# Nanobody substitutions against an Actinomycetes MxaD family protein

The starting design is a 123-residue nanobody (VHH) that sits mainly on one helix of its target, an MxaD family protein from Actinomycetes. All structures and binding effects described here are computed, and none has been measured. Numbering is sequential along each chain, with no antibody scheme applied.

Target sequence: MSGTQSYDVTAESSAPPAAVWALLLDARSWPVWSRVGSLEVAASQGLSADGRDEVGAVRAFRTGKTVTKERITALDPERRFAYEGVDVPVMLDYQASVDLCETPGGGTRIRWHGTYRVGKGSAWIFRWYLRRFMRDMATGLAGHAGGPVRRP

Starting design: QVQLVESGGGLVQAGGSLRLSCAASGRIDDSTLLAWFRQAPGKEREFVAAVDWEGDTYYADSVKGRFTISRDNAKNTVFLQMNSLKPEDTAVYYCAAFDFSLSYDFYDFYIYWGQGTQVTVSS

Backbone model:
């Protein structure tokens, strides 16, 4: 196994922190604004009925053929959304945080960062892949929160 | 589709230098990782170096400090500067493109390969 690897990406949204926060709490919204393909409800645990997931909820997301499960570990309203990997292919000891900070113009600066371990032979390509994947997650969140509201 | 054409291979004495070039054409964007691999006779193809769209680089331990990968995004060209060459660097060098644009699944990507260029390092 590799030593601890990390990613740390940022994006900026014109939306206020409350709007960004609501999207993070709503597991059903994640496939809409991110590269995650779908929410696997049957493999998830403890999801809220009203899109306001709480600490302990386990979300299962499918991307292509891969399903990942992640548990919410800490919520600081409109400031920090933290989670850990429960069943994440390739990665061990995955922990992540989405930190929100209001910008002077009333928008949100999003910092999405995490740590993980991965097999030594695949560390270089996985690090490249995950940094790119997470950059797209952060920019998707920022853009969707700040863009025109479109109903499904 | 991505097409890759390598050039710059040849015969060099140990301790010498060579610069390989790879011209890439087709759909190349920020989802494409460009890399060099090599294959010596009787051995499996092995990773040498990679560079992403932002210019971040990745190297096999066996070449760190001796080889430098770079890319020119405007020309879709990737380079491998090989210094302090050793006889064990003798191989066919392949340019490769890893394309994750279709699914974002780590296990579901396309690899495009060039035809290779021979590097021979004499003792």
């Amino acid at each position: 196994m590799s030593g601890t690897q990390s990613y740390d990406v940022t994006a900026e949204s014109s939306a206020p922190p409350a709007a960004v926060w609501a999207l993070l709490l709503d597991a059903r919204s994640w496939p809409v604004w991110s590269r995650v393909g779908s929410l696997e409800v049957a493999a998830s645990q403890g999801l809220s009925a009203d899109g306001r997931d709480e600490v302990g909820a386990v979300r299962a997301f499918r991307t292509g053929k891969t399903v990942t499960k992640e548990r919410i570990t800490a919520l600081d309203p409109e400031r920090r959304f933290a989670y850990e990997g429960v069943d994440v292919p390739v990665m061990l000891d995955y922990q992540a945080s989405v930190d929100l900070c209001e910008t002077p113009g009333g928008g949100t600066r999003i910092r999405w960062h995490g740590t993980y371990r991965v097999g030594k032979g695949s560390a270089w390509i996985f690090r490249w892949y995950l940094r790119r994947f997470m950059r797209d997650m952060a920019t998707g969140l920022a853009g969707h929160a700040g863009g025109p509201v479109r109903r499904p | 589709q991505v097409q890759l054409v390598e050039s710059g291979g040849g015969l060099v004495q140990a301790g010498g230098s060579l610069r390989l070039s790879c011209a890439a054409s087709g759909r190349i964007d920020d989802s494409t990782l460009l890399a060099w691999f090599r294959q010596a006779p009787g051995k499996e193809r092995e990773f040498v170096a990679a560079v992403d769209w932002e210019g971040d680089t990745y190297y096999a331990d066996s070449v760190k400090g001796r080889f430098t990968i770079s890319r020119d995004n405007a020309k879709n060209t990737v380079f491998l500067q090989m210094n302090s060459l050793k006889p064990e660097d003798t191989a066919v060098y392949y340019c490769a493109a890893f394309d994750f644009s279709l699914s974002y699944d780590f296990y579901d990507f396309y690899i495009y390969w060039g035809q290779g260029t021979q590097v021979t390092v004499s003792s």

Binder Leu33, Phe47, Ala50, Tyr58, Phe98, Phe100 and Phe106 cover a hydrophobic patch formed by target Trp124, Ile125, Phe126, Trp128 and Tyr129. Beside it, acidic binder residues in CDR1 and CDR2 pair with target Arg131 and Arg135, while CDR3 Asp105 hydrogen-bonds to target Lys65 and Thr66. Each trial modifies the best design so far, called the baseline.

Trial 1. F100Y/S103A is expected to enhance affinity and becomes the baseline. Binder Phe100 lies against target Ile125, Trp128 and Tyr129. Tyrosine leaves Ile125 but adds a hydroxyl, reaching target Arg132 and Phe133 and hydrogen-bonding to Arg35 and Asp136. Binder Ala103 gains a backbone hydrogen bond to target Arg35, so either substitution could help.

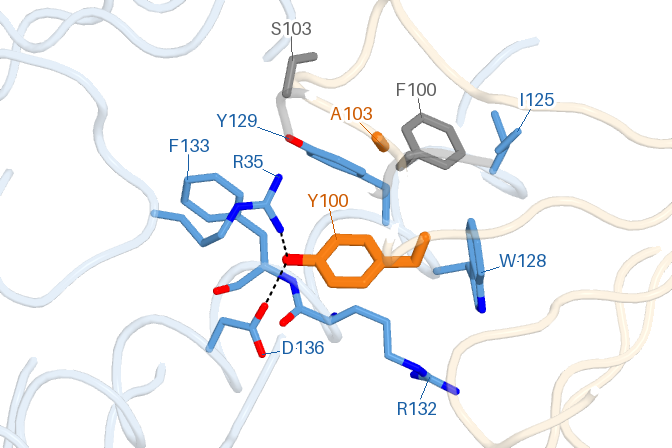
F100Y/S103A near target Arg35, Tyr129 and Asp136, with old side chains gray, new ones orange and target residues blue. Each close-up shows one of several predicted models, with close polar atoms joined by dashes; only those that persist from model to model count as bonds in the text.

Trial 2. S31P/Y100H scores far below the baseline, and no reliable pose emerges. Histidine is smaller and more polar than binder Tyr100, so it may cover target Trp128 and Tyr129 poorly. Proline replaces a serine that only grazes the target, but could distort CDR1.

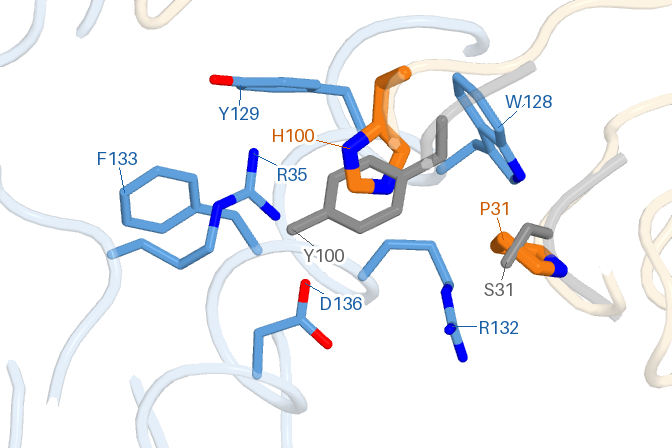
Y100H/S31P near target Arg35, Trp128, Tyr129 and Asp136.

Trial 3. With D56N/Y104Q, the nanobody is predicted to bind more tightly, and both substitutions are kept. CDR2 Asn56 gives up the aspartate's salt bridge to target Arg131. CDR3 Gln104, like the baseline's tyrosine, only brushes target Thr63 and Gly64. These contacts do not explain the gain.

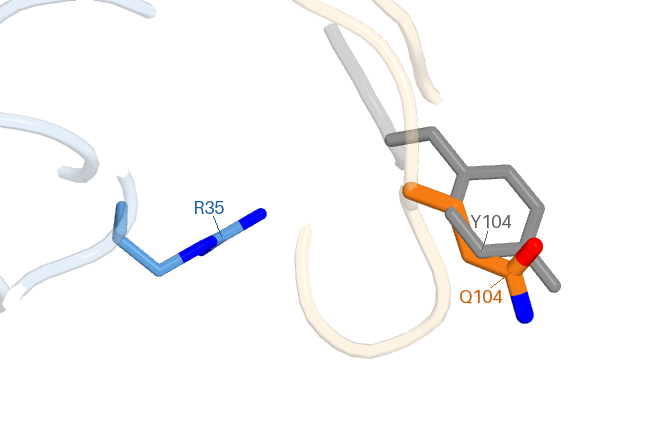
Y104Q beside target Arg35.

Trial 4. L33N/D105A/F106Y is expected to reduce affinity sharply and yields no dependable pose. Asparagine puts a polar amide where binder Leu33 meets target Trp124 and Trp128. Alanine removes a carboxylate near target Lys65, and tyrosine adds a hydroxyl to the ring resting on target Phe126 and Tyr129. Any of these could be responsible.

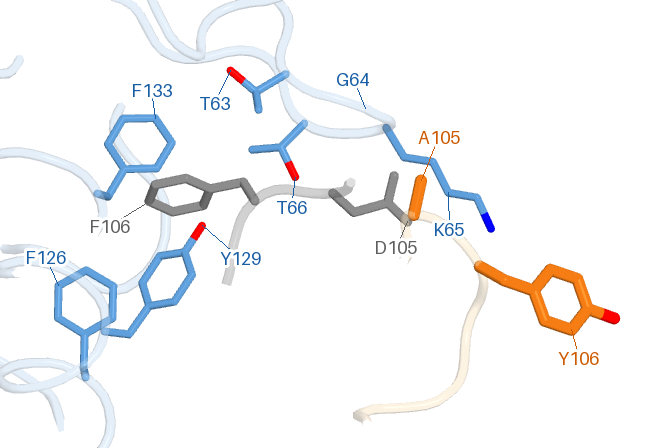
F106Y/D105A laid onto the earlier design's pose, near target Thr66, Phe126 and Tyr129.

Trial 5. A50I/F98P/Y107N also scores far below the baseline, with its placement uncertain. Binder Ala50 and Phe98 both touch target Trp124, which isoleucine may crowd and proline would cover less fully. Asparagine removes the binder Tyr107 ring from target Val90, Ile125, Phe126 and Tyr129.

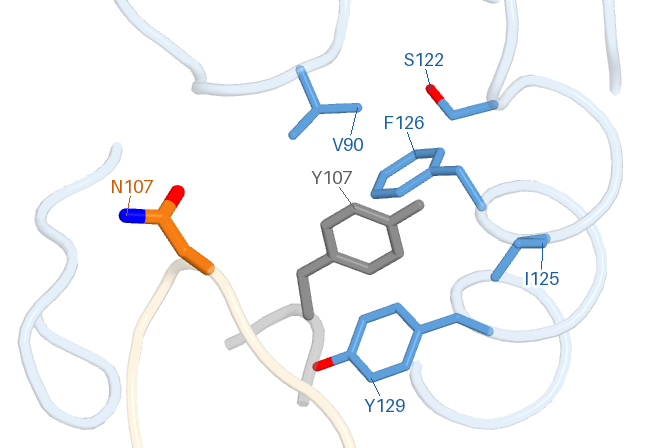
Y107N laid onto the earlier design's pose, near target Val90, Phe126 and Tyr129.

Trial 6. T32Y/L102N/Y110K scores above the baseline and replaces it. None of the original residues holds a steady contact, and of the new ones only CDR1 Tyr32 skims target Trp128. The benefit may be indirect: binder Ser31 now hydrogen-bonds to target Arg132, and binder Leu33 and Asp52 add packing, although binder Tyr100 loses its hydrogen bond to target Arg35.

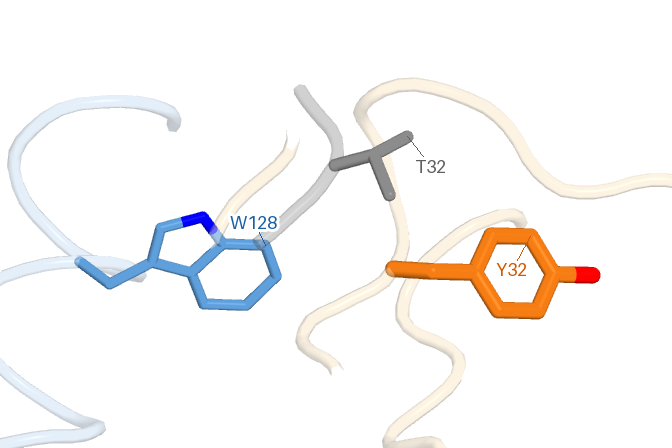
T32Y beside target Trp128.

Trial 7. The L33Q/D52M/F98E variant is predicted to bind far more weakly and finds no convincing pose. Binder Leu33 and Phe98 both cover target Trp124 and Ile125, where burying an amide and a charge is probably costly. Methionine also replaces the compact binder Asp52 against target Trp128.

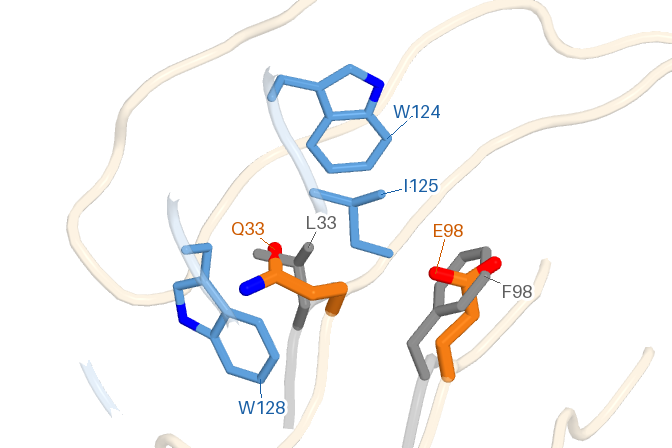
L33Q/F98E near target Trp124, Ile125 and Trp128.

Trial 8. S31L/D105S is expected to reduce affinity greatly. Leucine cannot make binder Ser31's hydrogen bond to target Arg132. Serine, shorter than binder Asp105 and uncharged, loses the bonds to the target's Lys65 backbone and Thr66. A new salt bridge from binder Asp30 to target Arg132 apparently fails to compensate.

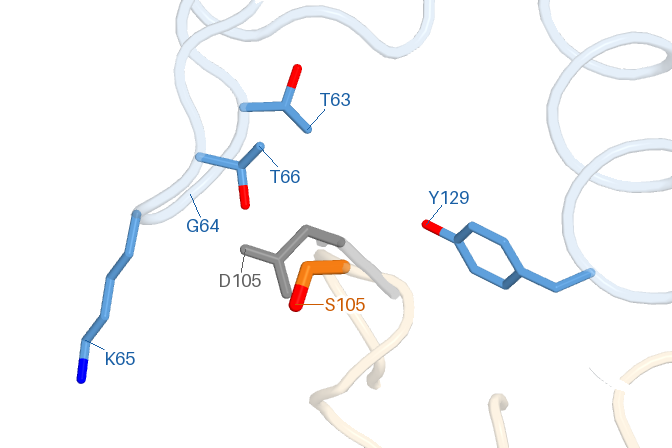
D105S near target Lys65, Thr66 and Tyr129.

Trial 9. D30Q/F98V scores below the baseline. CDR1 Gln30 loses the aspartate's salt bridge to target Arg135 and its backbone bond to target Arg132. The smaller Val98 in CDR3 keeps target Ile125 but no longer reaches Trp124. The pose shifts, with binder Asp52 and Glu54 now pairing with target Arg132.

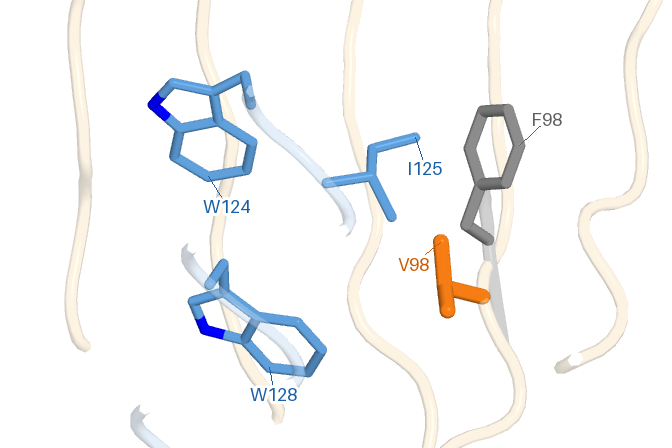
F98V near target Trp124, Ile125 and Trp128.

Trial 10. Weaker binding is predicted for S31A/Y32D. Lacking a hydroxyl, binder Ala31 trades serine's hydrogen bond to target Arg132 for packing there and a backbone bond to target Trp128. Binder Asp32, like the tyrosine, makes only glancing contact. The pose moves, and binder Leu33 loses target Ile125.

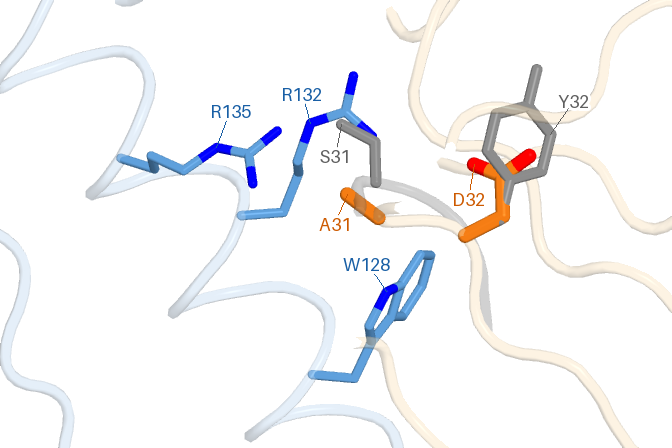
S31A/Y32D with the old binder laid onto the new pose, near target Trp128, Arg132 and Arg135.

Trial 11. L33M/F109Y/I111V is expected to enhance affinity and is carried forward. Binder Met33 keeps leucine's contacts with target Trp124 and Trp128, though not Ile125, and binder Ala35 now meets Trp124. A flexible, nonpolar chain may fit the tryptophans well, but the credit could also lie with CDR3 positions 109 and 111, which have no steady contact before or after.

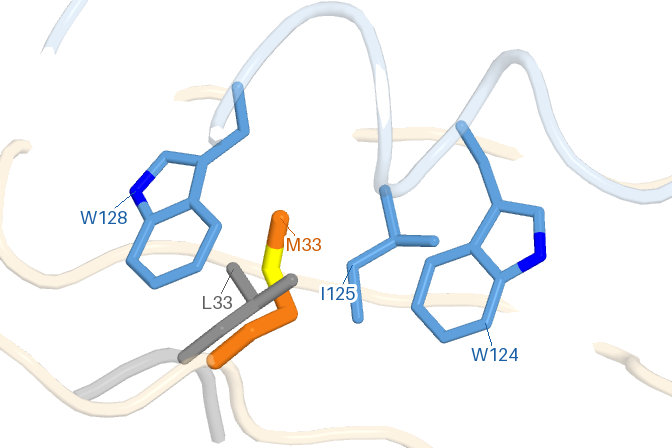
L33M near target Trp124, Ile125 and Trp128.

Trial 12. M33I/Y109R scores far below the baseline. Binder Ile33 still touches both target tryptophans, and binder Arg109 newly reaches target Phe126. However, the pose shifts and binder Asp30 and Ser31 lose their hydrogen bonds to target Arg132. Isoleucine's branching or arginine's charge near this basic helix may be the cause.

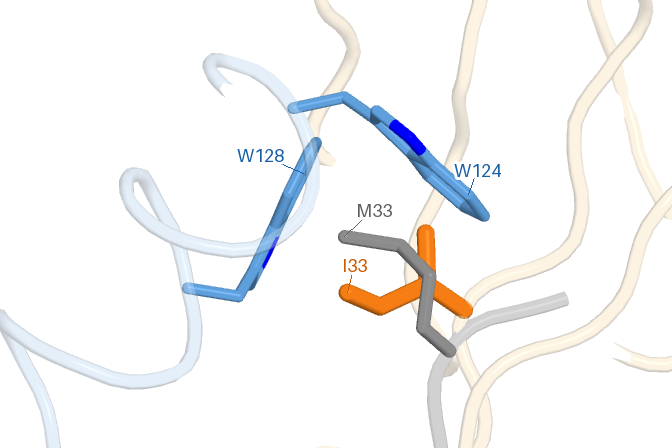
M33I beside target Trp124 and Trp128.

Trial 13. Y58K/Y100L/F106L is predicted to bind much more weakly, and its pose is unresolved. Three binder rings leave the target helix together: Tyr58 from Trp124 and Arg127, Tyr100 from Ile125, Trp128 and Tyr129, and Phe106 from Ile125, Phe126 and Tyr129. The lysine may also be repelled by target Arg127.

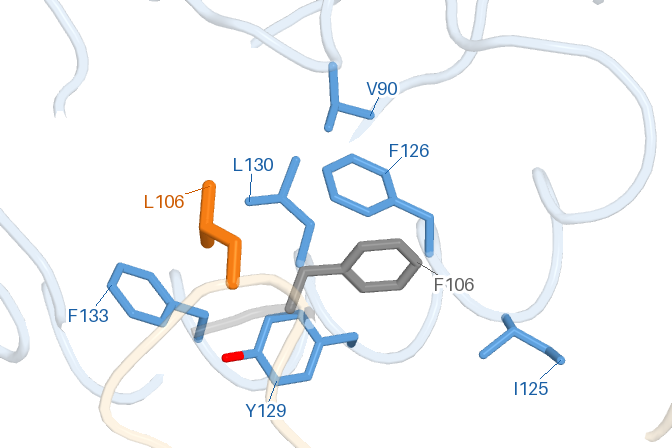
F106L near target Ile125, Phe126 and Tyr129.

Trial 14. A large reduction in affinity is expected from D52A/F106A. Binder Ala52 scarcely reaches target Trp128, against which aspartate packs. Binder Ala106 retains target Phe126 and Tyr129 but loses Ile125 and the backbone bond to Tyr129. Neighboring Asp105 also releases target Lys65 and Thr66, suggesting that the ring helps position CDR3.

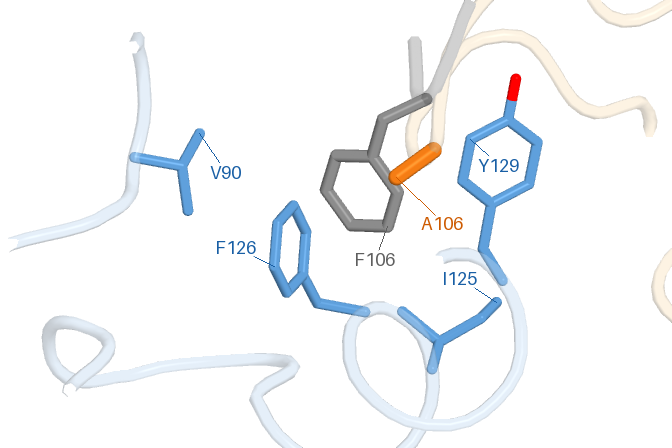
F106A near target Ile125, Phe126 and Tyr129.

Trial 15. F98H/D105G scores below the baseline. Binder His98 preserves the contacts with target Trp124 and Ile125, though with a more polar ring. Glycine at binder position 105 forfeits the hydrogen bonds to target Lys65 and Thr66, the more visible loss, while binder Gln104 gains a backbone bond to target Arg35.

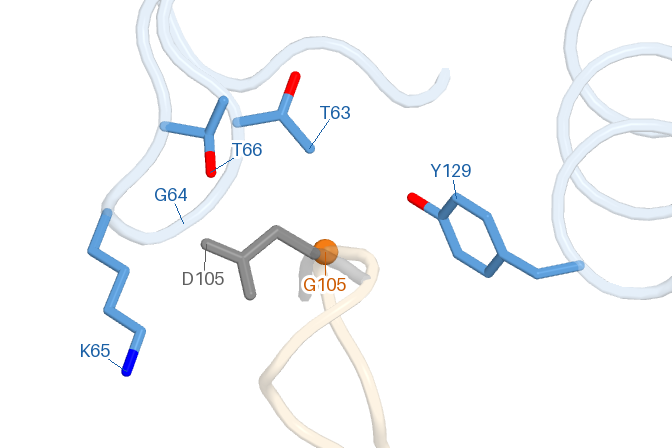
D105G near target Thr63, Lys65 and Thr66.

Trial 16. Y58F/F106L is predicted to bind far more weakly, although both new residues pack against the same target partners as before. Binder Phe58 lacks only a hydroxyl. Binder Leu106 loses the backbone bond to target Tyr129, and Asp105 beside it loosens from target Thr66. This resembles trial 14 and points to the loss of Phe106, without isolating it.

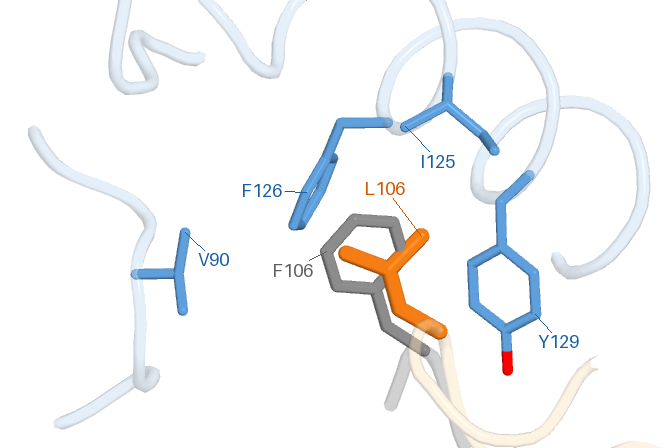
F106L near target Val90, Ile125, Phe126 and Tyr129.

The best design is the baseline from trial 11, which scores far above the start and has a confidently modelled interface. It carries T32Y/L33M/D56N/F100Y/L102N/S103A/Y104Q/F109Y/Y110K/I111V.

Final design: QVQLVESGGGLVQAGGSLRLSCAASGRIDDSYMLAWFRQAPGKEREFVAAVDWEGNTYYADSVKGRFTISRDNAKNTVFLQMNSLKPEDTAVYYCAAFDYSNAQDFYDYKVYWGQGTQVTVSS

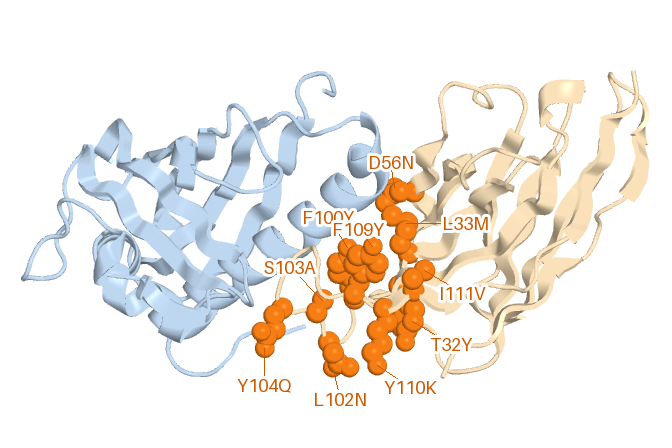
The final complex, with the target pale blue, the binder pale orange and side chains that differ from the start as orange spheres.

The predictions favor a binder that covers the target helix from Trp124 to Tyr129 with nonpolar and aromatic side chains: methionine or leucine at 33, tyrosine at 58 and 100, and phenylalanine at 98 and 106. Binder Ala35, Phe37, Phe47 and Ala50 complete the surface around target Trp124, Asp52 rests on target Trp128, and Tyr107 meets target Val90.

At the rim, they favor polar anchors. Binder Asp105 bonds to target Lys65 and Thr66, Asp30 and Ser31 to target Arg132, Glu54 to target Arg131, and Asp61 to target Lys120. Binder positions 56, 102–104, 110 and 111 appear to tolerate change.

Since every trial combines substitutions, individual preferences remain inferences. The predictions weigh against polar or branched replacements at binder position 33, any tested replacement of Phe98 or Phe106, smaller residues at 100, and loss of the Ser31 hydroxyl or the Asp105 carboxylate.